Designing a minibinder for phosphatidylethanolamine-binding protein

The binder covers a surface of phosphatidylethanolamine-binding protein built mostly from loops, where tryptophans and prolines form a nonpolar patch with charged residues around it.

Target sequence: MPLTLSSPAFHHNEEIPQKYTCEGTEVSPPLDVSNPPEGTKSFALIVDDPDAPDPKAPKMTWIHWVFYNLPVNVSTIPEKSAAAPAGSLPGLNSWKKIGYGGPCPPIGQHRYFHKLYALDILLPDLKNPGKEKLLDAMKGHILEEATLIGLYQKRKH

Starting binder, a helical minibinder of 65 residues: QRRVDELYEEVEDLLERLENRGSGRAYQKVVFFRAGLEEVKKDDPAEQVDILRTYIDALKDFLEE

Predicted structure:
Amino acid sequence: MPLTLSSPAFHHNEEIPQKYTCEGTEVSPPLDVSNPPEGTKSFALIVDDPDAPDPKAPKMTWIHWVFYNLPVNVSTIPEKSAAAPAGSLPGLNSWKKIGYGGPCPPIGQHRYFHKLYALDILLPDLKNPGKEKLLDAMKGHILEEATLIGLYQKRKH
Amino acid sequence: QRRVDELYEEVEDLLERLENRGSGRAYQKVVFFRAGLEEVKKDDPAEQVDILRTYIDALKDFLEE
């Protein structure tokens, strides 16, 4: 059984409910982790949007959420998590803040990639790393990764 | 039809107005569209016009929020 990241709030390749976006309360969505590989010591999560500013002409990737050192015994990440789920350490999003920022695409429907990494180590405190620093620290330690894609387009005025 | 230079100037003017708001939503949009402007210069002129007009429409909508 492969490592799986899922959500009770939306299915893979389906729309993210407004609640978790800039058009709602903008709290983090609930996530479920299944089937961690043997040898897993921790999880990391990176949520990003590669479709900015316009999916028809994408020019950059925006980072919405970063955390790491999630304990291996965690199978449920509740909605409205703090900067990082209990027991884990936060990293920086593209707003230069720790924690979750919700979908708020200016043009068209964007894809929000929730990428979960099962690691064979606990990382040291990287002191609020961005995506690239976290990926560098994980190099050589990723046992498996799983992806959950949510979609969102802002409602018309 | 507008010249490409006029479209770039309009995007820059809208971004300056947006940047002056100082909010986290404005910050994201400023970063999005400035990265876009740098990369759009690599596209052919007809495509640049289409992209820049789309940027202008989106920025105007956001500024009215």
């Amino acid at each position: 059984m492969p490592l799986t990241l899922s959500s009770p709030a939306f299915h893979h390749n389906e729309e993210i409910p407004q609640k978790y976006t800039c058009e709602g309360t903008e709290v983090s969505p609930p996530l479920d982790v299944s089937n961690p590989p043997e040898g897993t010591k921790s999880f990391a999560l990176i949520v990003d949007d590669p479709d900015a500013p316009d999916p028809k002409a994408p020019k950059m990737t925006w980072i919405h959420w970063v955390f790491y050192n999630l304990p291996v015994n965690v199978s449920t990440i509740p909605e409205k998590s703090a900067a990082a789920p209990a027991g884990s350490l936060p990293g920086l999003n593209s707003w230069k803040k720790i924690g979750y920022g919700g979908p708020c695409p200016p043009i068209g429907q964007h894809r929000y990639f929730h990428k979960l990494y099962a690691l064979d180590i606990l990382l040291p405190d990287l002191k609020n790393p961005g995506k690239e620093k976290l990926l560098d620290a994980m190099k050589g330690h990723i046992l498996e990764e799983a992806t959950l894609i949510g979609l969102y387009q802002k409602r018309k005025h | 039809q507008r010249r490409v230079d006029e479209l770039y100037e309009e995007v820059e003017d809208l971004l300056e107005r947006l940047e002056n708001r100082g909010s986290g939503r404005a910050y994201q949009k400023v970063v999005f569209f400035r990265a876009g402007l740098e990369e759009v210069k690599k596209d052919d002129p007809a495509e640049q016009v289409d992209i820049l007009r789309t940027y202008i429409d989106a920025l105007k909508d956001f500024l009215e929020e």

The binder's second helix lies across the target's W62, W95 and P106, and its third helix meets the target's A57 and I107. All structures and outcomes here come from computation, and none has been measured in an experiment. Mutations are always in the binder, and each variant is compared with the reference, the best design up to that point.

1. Problem: Binder A35 rests on target M60, and binder Y55 lies against target P53 and I107. What does A35V/Y55R do? Solution: The variant scores below the reference. The pose shifts, and although valine reaches target P53, K59 and M60, arginine finds no lasting partner. Binder K29 also loses its hold on target C104 and P106. Giving up an aromatic ring on a nonpolar surface is a plausible cost, but the mutations are not tested separately.

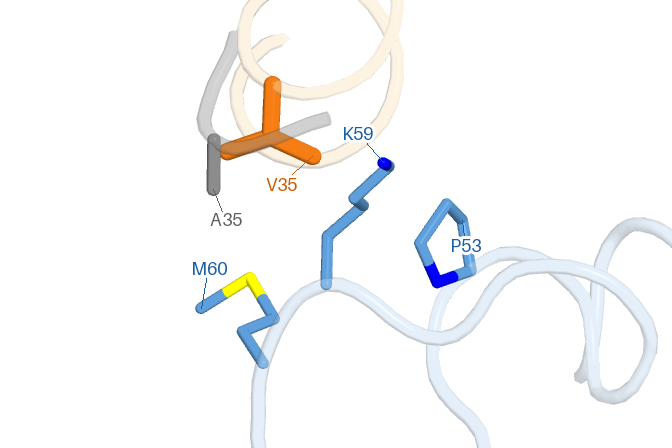
Close-up of A35V with target P53, K59 and M60; in the close-ups, the old side chain is gray, the new one orange and the target's residues blue. In every panel, a dashed line is a polar contact in that particular model; the description keeps to bonds found in a majority of the models.

2. Problem: Binder E65, the last residue, forms a salt bridge with target K154. How does E65Y fare? Solution: It is expected to be a weaker binder, so the starting design remains the reference. Tyrosine makes no consistent contact, and farther away binder G24 and Y27 let go of target W95. Binder K29 now sits near the like charge of target K154, which suggests that the glutamate helps balance this positive region.

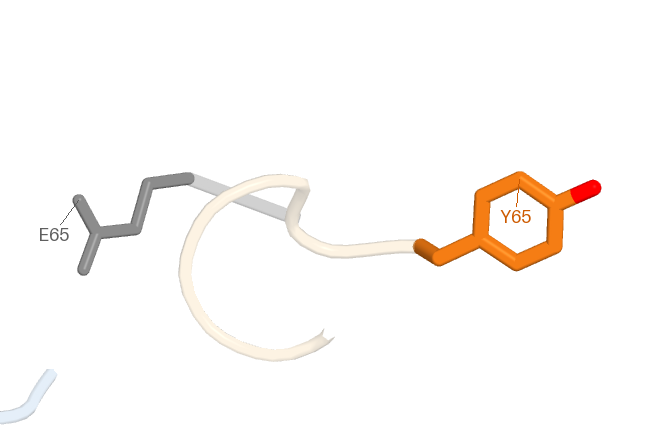
Close-up of E65Y, with the old binder laid onto the new pose and no target residue near enough to draw.

3. Problem: Binder R25 touches target C22 and pairs with target E26, while binder F32 sits among target A52, P53, W62 and P106. What follows from R25I/F32M? Solution: This variant scores far above the reference and replaces it. Isoleucine keeps the contact with C22 but gives up the salt bridge, and methionine lies against W62 and P106. A flexible nonpolar chain may fit here more easily than a rigid ring. Still, contacts are lost overall, so they do not explain the gain, and neither mutation can take the credit alone.

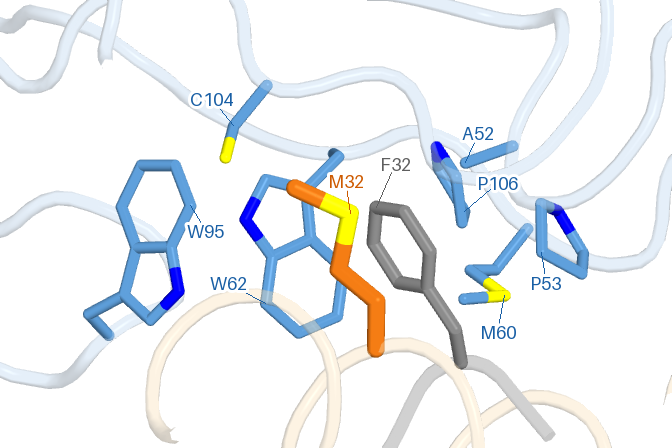
Close-up of F32M with target A52, P53, M60, W62, W95, C104 and P106.

4. Problem: In the new reference, binder Q28 hydrogen-bonds to target E26, and it both leans on target W95 and makes a backbone hydrogen bond with it. What happens with Q28K? Solution: The variant is expected to be a stronger binder and becomes the reference, now R25I/Q28K/F32M. Lysine preserves the interactions with W95 and forms a salt bridge with E26. It probably suits the spot because its hydrocarbon stem can lie along the tryptophan while its charged tip meets the acid.

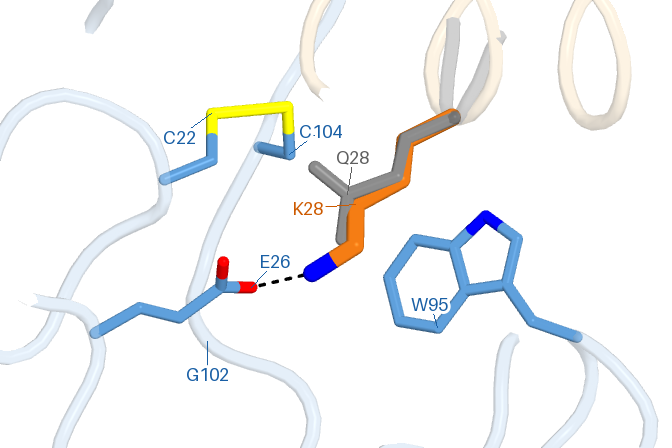
Close-up of Q28K with target C22, E26, W95, G102 and C104.

5. Problem: Binder G24 has no regular contact with the target in this reference. Does G24K change the picture? Solution: The variant scores about level with the reference, which stays. The new lysine makes a salt bridge to target E26, while binder M32 loses touch with target C104. Since binder K28 already pairs with that glutamate, another positive charge may have little to add.

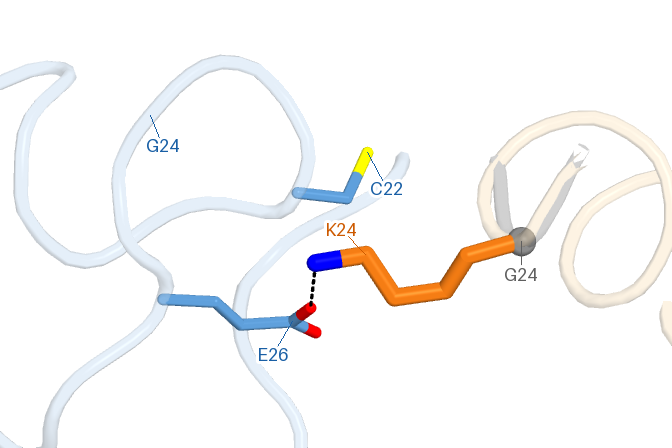
Close-up of G24K in the binder with target C22, G24 and E26.

6. Problem: Binder R3, on the first helix, has no stable target contact, and binder K29 rests on target C104 and hydrogen-bonds to the backbone of target P105. What comes of R3E/K29Y? Solution: Predicted binding is essentially unchanged. Glutamate stays out of the interface, and tyrosine gives up the hydrogen bond while spreading over target C104, P106 and K154. The added packing may offset the lost polar bond.

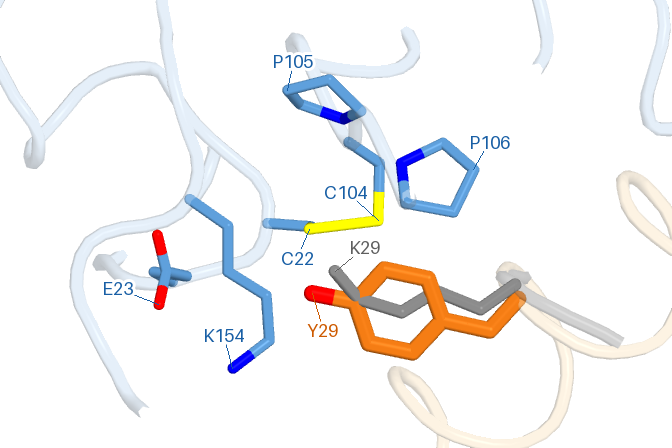
Close-up of K29Y with target C22, E23, C104, P105, P106 and K154.

7. Problem: The reference still has binder K29 on target C104 and the P105 backbone. What does K29Y do by itself? Solution: Again the variant scores alongside the reference. Tyrosine covers target C104, P106 and K154 as before. Isolating the mutation supports the idea of an even trade at position 29, and it suggests that R3E has little effect.

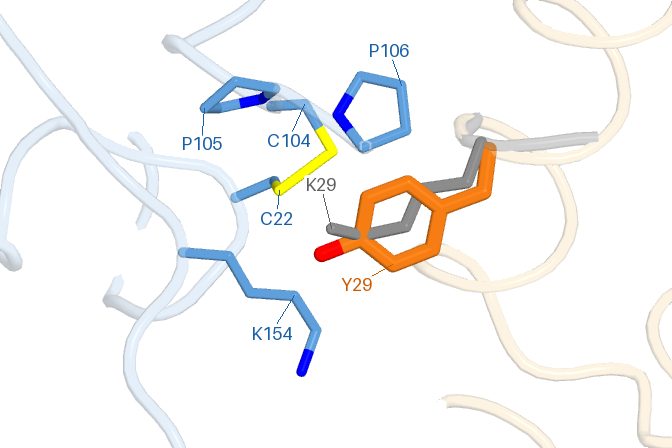
Close-up of K29Y with target C22, C104, P105, P106 and K154.

8. Problem: Binder M32 now nestles among target W62, W95, C104 and P106. How does M32L compare? Solution: Leucine is expected to bind about as well, and methionine is retained. The branched side chain misses C104 but still meets both tryptophans and P106. The site seems to accept a nonpolar chain of this size with or without sulfur.

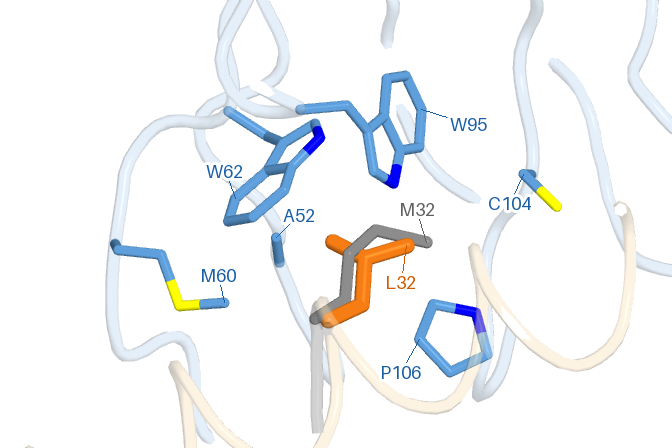
Close-up of M32L with target A52, M60, W62, W95, C104 and P106.

9. Problem: Binder G24 lacks a regular partner, and binder E39 lies against target K59. What is the effect of G24K/E39P? Solution: There is no clear change from the reference. Lysine again pairs with target E26, binder M32 again leaves target C104, and proline keeps the contact with K59. Proline often disrupts a helix, but it may be tolerated here because position 39 is near the end of one.

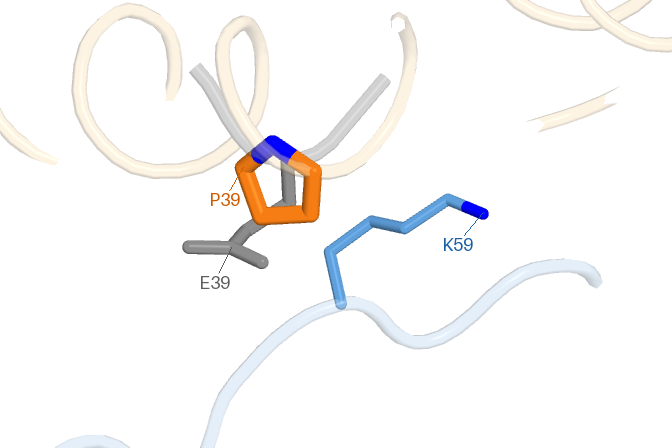
Close-up of E39P with target K59.

10. Problem: Binder G36 only grazes target P53, K59 and M60, and binder E39 rests on target K59. Where does G36E/E39D land? Solution: It scores far below the reference. Aspartate still meets K59, and the new glutamate presses against target A52, P53 and M60. Elsewhere, binder K29 loses its hydrogen bond, M32 leaves target P106 and I51 leaves target A57. A charged side chain wedged into a tight nonpolar space is the likelier cause, although a contribution from E39D cannot be excluded.

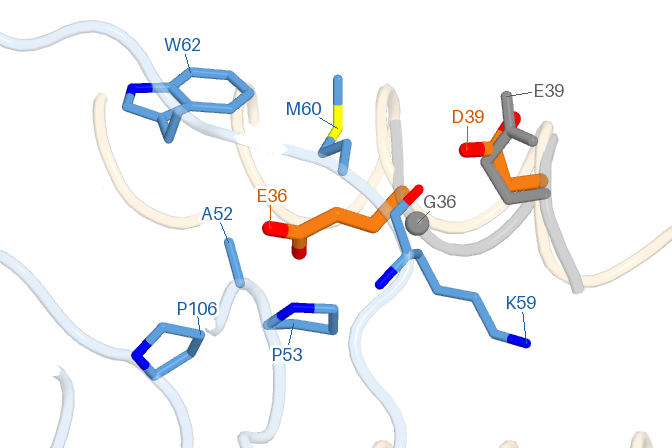
Close-up of G36E/E39D with target A52, P53, K59, M60, W62 and P106.

11. Problem: Binder M32 contacts target W62, W95, C104 and P106, and its neighbor F33 covers target P106 and I107. What about M32L/F33Y? Solution: The variant and the reference score much the same. Both new side chains keep their predecessors' partners, though binder F62 slips off target P106. Tyrosine retains the aromatic ring, which probably matters more to this surface than the added hydroxyl does.

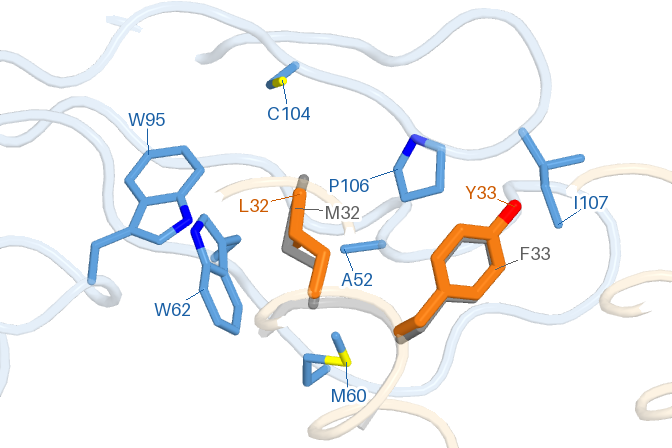
Close-up of M32L/F33Y with target A52, M60, W62, W95, C104, P106 and I107.

12. Problem: Binder K29 engages target C104 and the P105 backbone, while binder D57, on the third helix, has no lasting target contact. How does K29Y/D57K do? Solution: It is expected to be neither stronger nor weaker as a binder. Tyrosine lies on target C104 and P106, and the new lysine finds no partner. As at position 3, reversing a charge outside the interface appears to matter little.

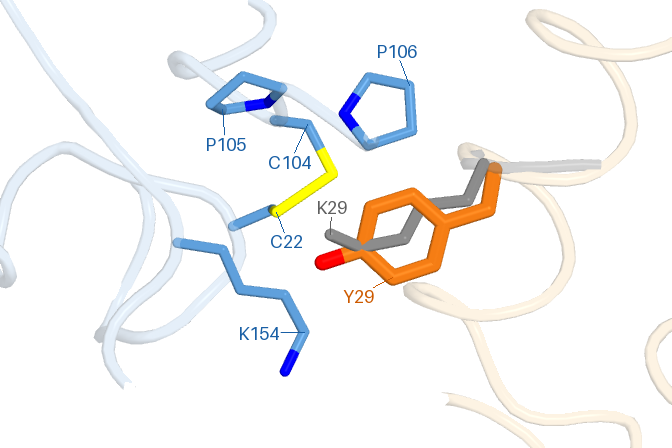
Close-up of K29Y with target C22, C104, P105, P106 and K154.

13. Problem: Binder V31 and M32 both touch target W62 and W95, with M32 also reaching target C104 and P106. What results from V31I/M32R? Solution: A much weaker binder is predicted. Arginine gains a hydrogen bond to the C104 backbone, but both new residues lose W95, and binder K28 loses its backbone hydrogen bond to that tryptophan. One hydrogen bond may not repay the cost of placing a charge in this nonpolar pocket, though the larger isoleucine could share the blame.

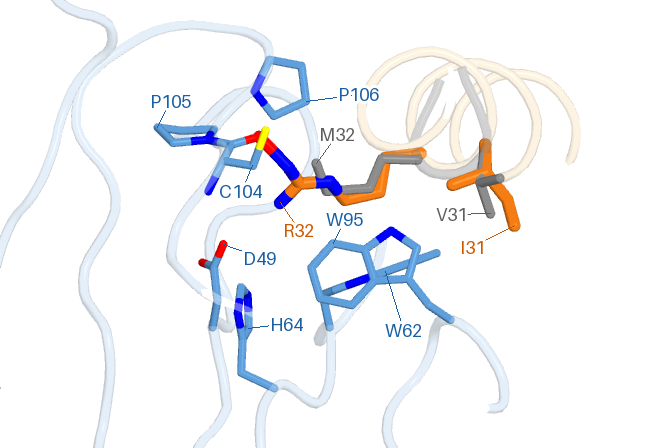
Close-up of V31I/M32R with target D49, W62, H64, W95, C104, P105 and P106.

14. Problem: Binder E39 lies against target K59. What does E39Q do? Solution: The variant scores on a par with the reference. Glutamine rests on K59 as glutamate does. Together with the proline result, this suggests that the contact does not depend on a negative charge, even though the partner is a lysine.

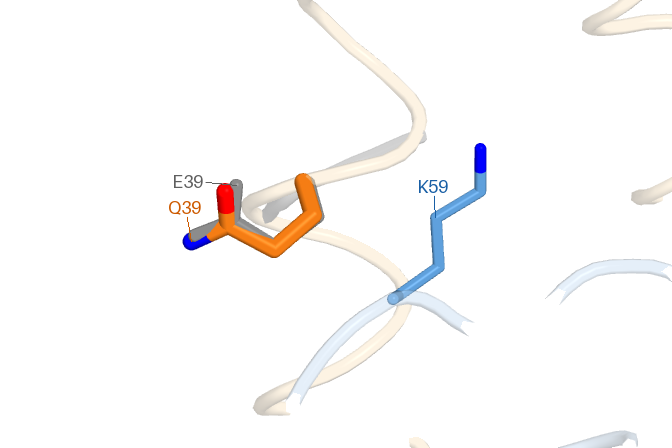
Close-up of E39Q with target K59.

15. Problem: Binder K28 pairs with target E26 and holds target W95 through packing and a backbone hydrogen bond, while binder V31 touches target W62 and W95. What is expected of K28P/V31F? Solution: It falls far below the reference. Proline meets both tryptophans but makes neither the salt bridge nor the hydrogen bond, and phenylalanine touches only W62. Binder M32 also comes away from target W95 and C104. Lost polar bonds, a strained helix and crowding by the ring are all plausible causes, and this pair cannot distinguish them.

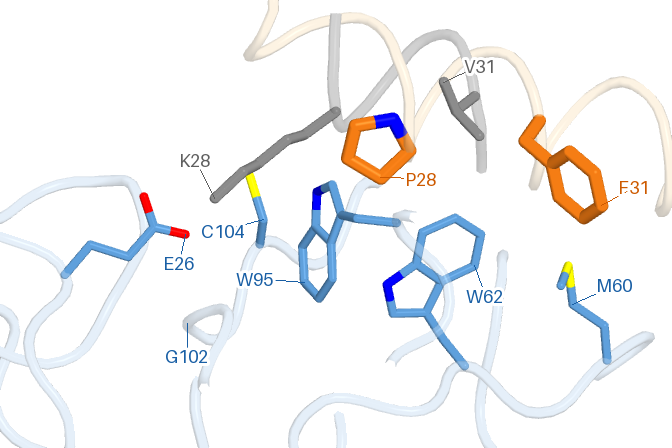
Close-up of K28P/V31F with target E26, M60, W62, W95, G102 and C104.

16. Problem: Binder F33 covers target P106 and I107. How does F33N fare? Solution: This single mutation is expected to give a far weaker binder. Asparagine just brushes P106, and binder M32 and F62 lose target C104 and P106, respectively. A short polar side chain probably leaves this nonpolar ridge uncovered, whereas tyrosine, tolerated in variant 11, still covers it.

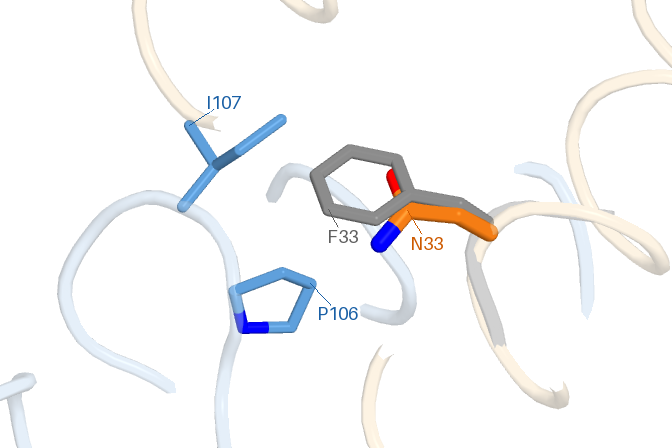
Close-up of F33N with target P106 and I107.

17. Problem: Binder I25 touches target C22, and binder F62 lies against target P106 and K154. What happens with I25L/F62E? Solution: The variant scores about the same, and the reference stands. Leucine keeps C22, while glutamate exchanges the ring's packing for a salt bridge with K154. Binder K29 loses its hydrogen bond and sits near the like charge of K154, and binder M32 leaves target C104. The gains and losses may roughly cancel.

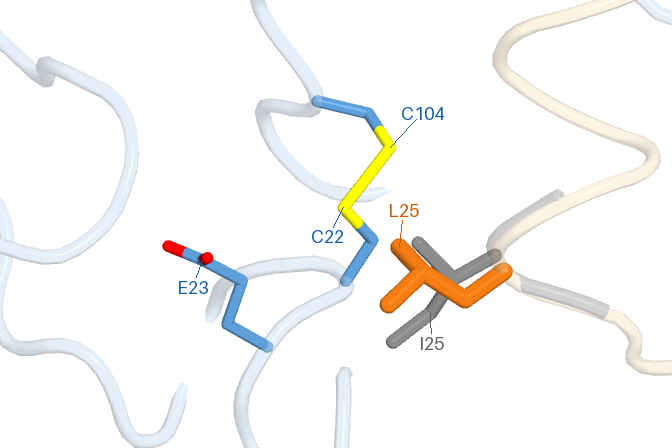
Close-up of I25L with target C22, E23 and C104.

The best design overall is variant 4, carrying R25I/Q28K/F32M. It scores far above the starting design, and its interface is predicted with confidence.

Final binder: QRRVDELYEEVEDLLERLENRGSGIAYKKVVMFRAGLEEVKKDDPAEQVDILRTYIDALKDFLEE

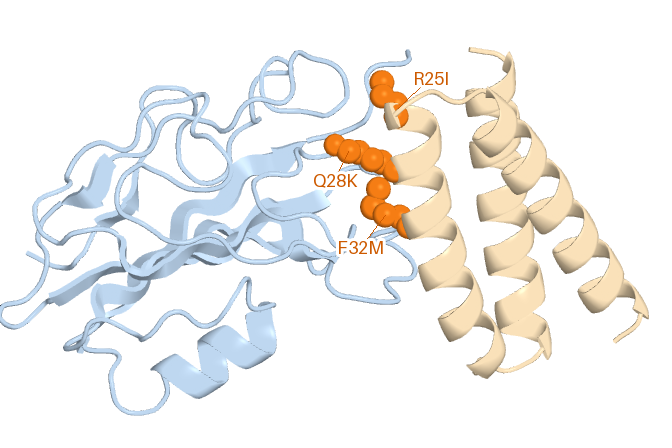
The whole final complex, with the target pale blue, the binder pale orange and the side chains that differ from the start as orange spheres.

What does this target want from a binder? The predictions favor a second helix that fits closely over target W62, W95, P106 and I107. That means methionine or leucine at binder position 32, an aromatic ring at 33, and a lysine at 28 that lies along target W95 and pairs with target E26. Isoleucine or leucine serves at 25, against target C22. Valine at 31 and glycine at 36 are the safer choices, since larger residues there appear only in much poorer variants, each time with another mutation.

Around this core, the predictions favor keeping binder Y55 against target P53 and I107, and binder E65 paired with target K154. Position 29 accepts lysine or tyrosine, 39 accepts glutamine or proline as well as glutamate, and another salt bridge to target E26 brings no clear benefit. They argue against a short polar residue at 33 and, less certainly because the evidence comes from paired mutations, against a charge at 32 or 36 and a proline at 28.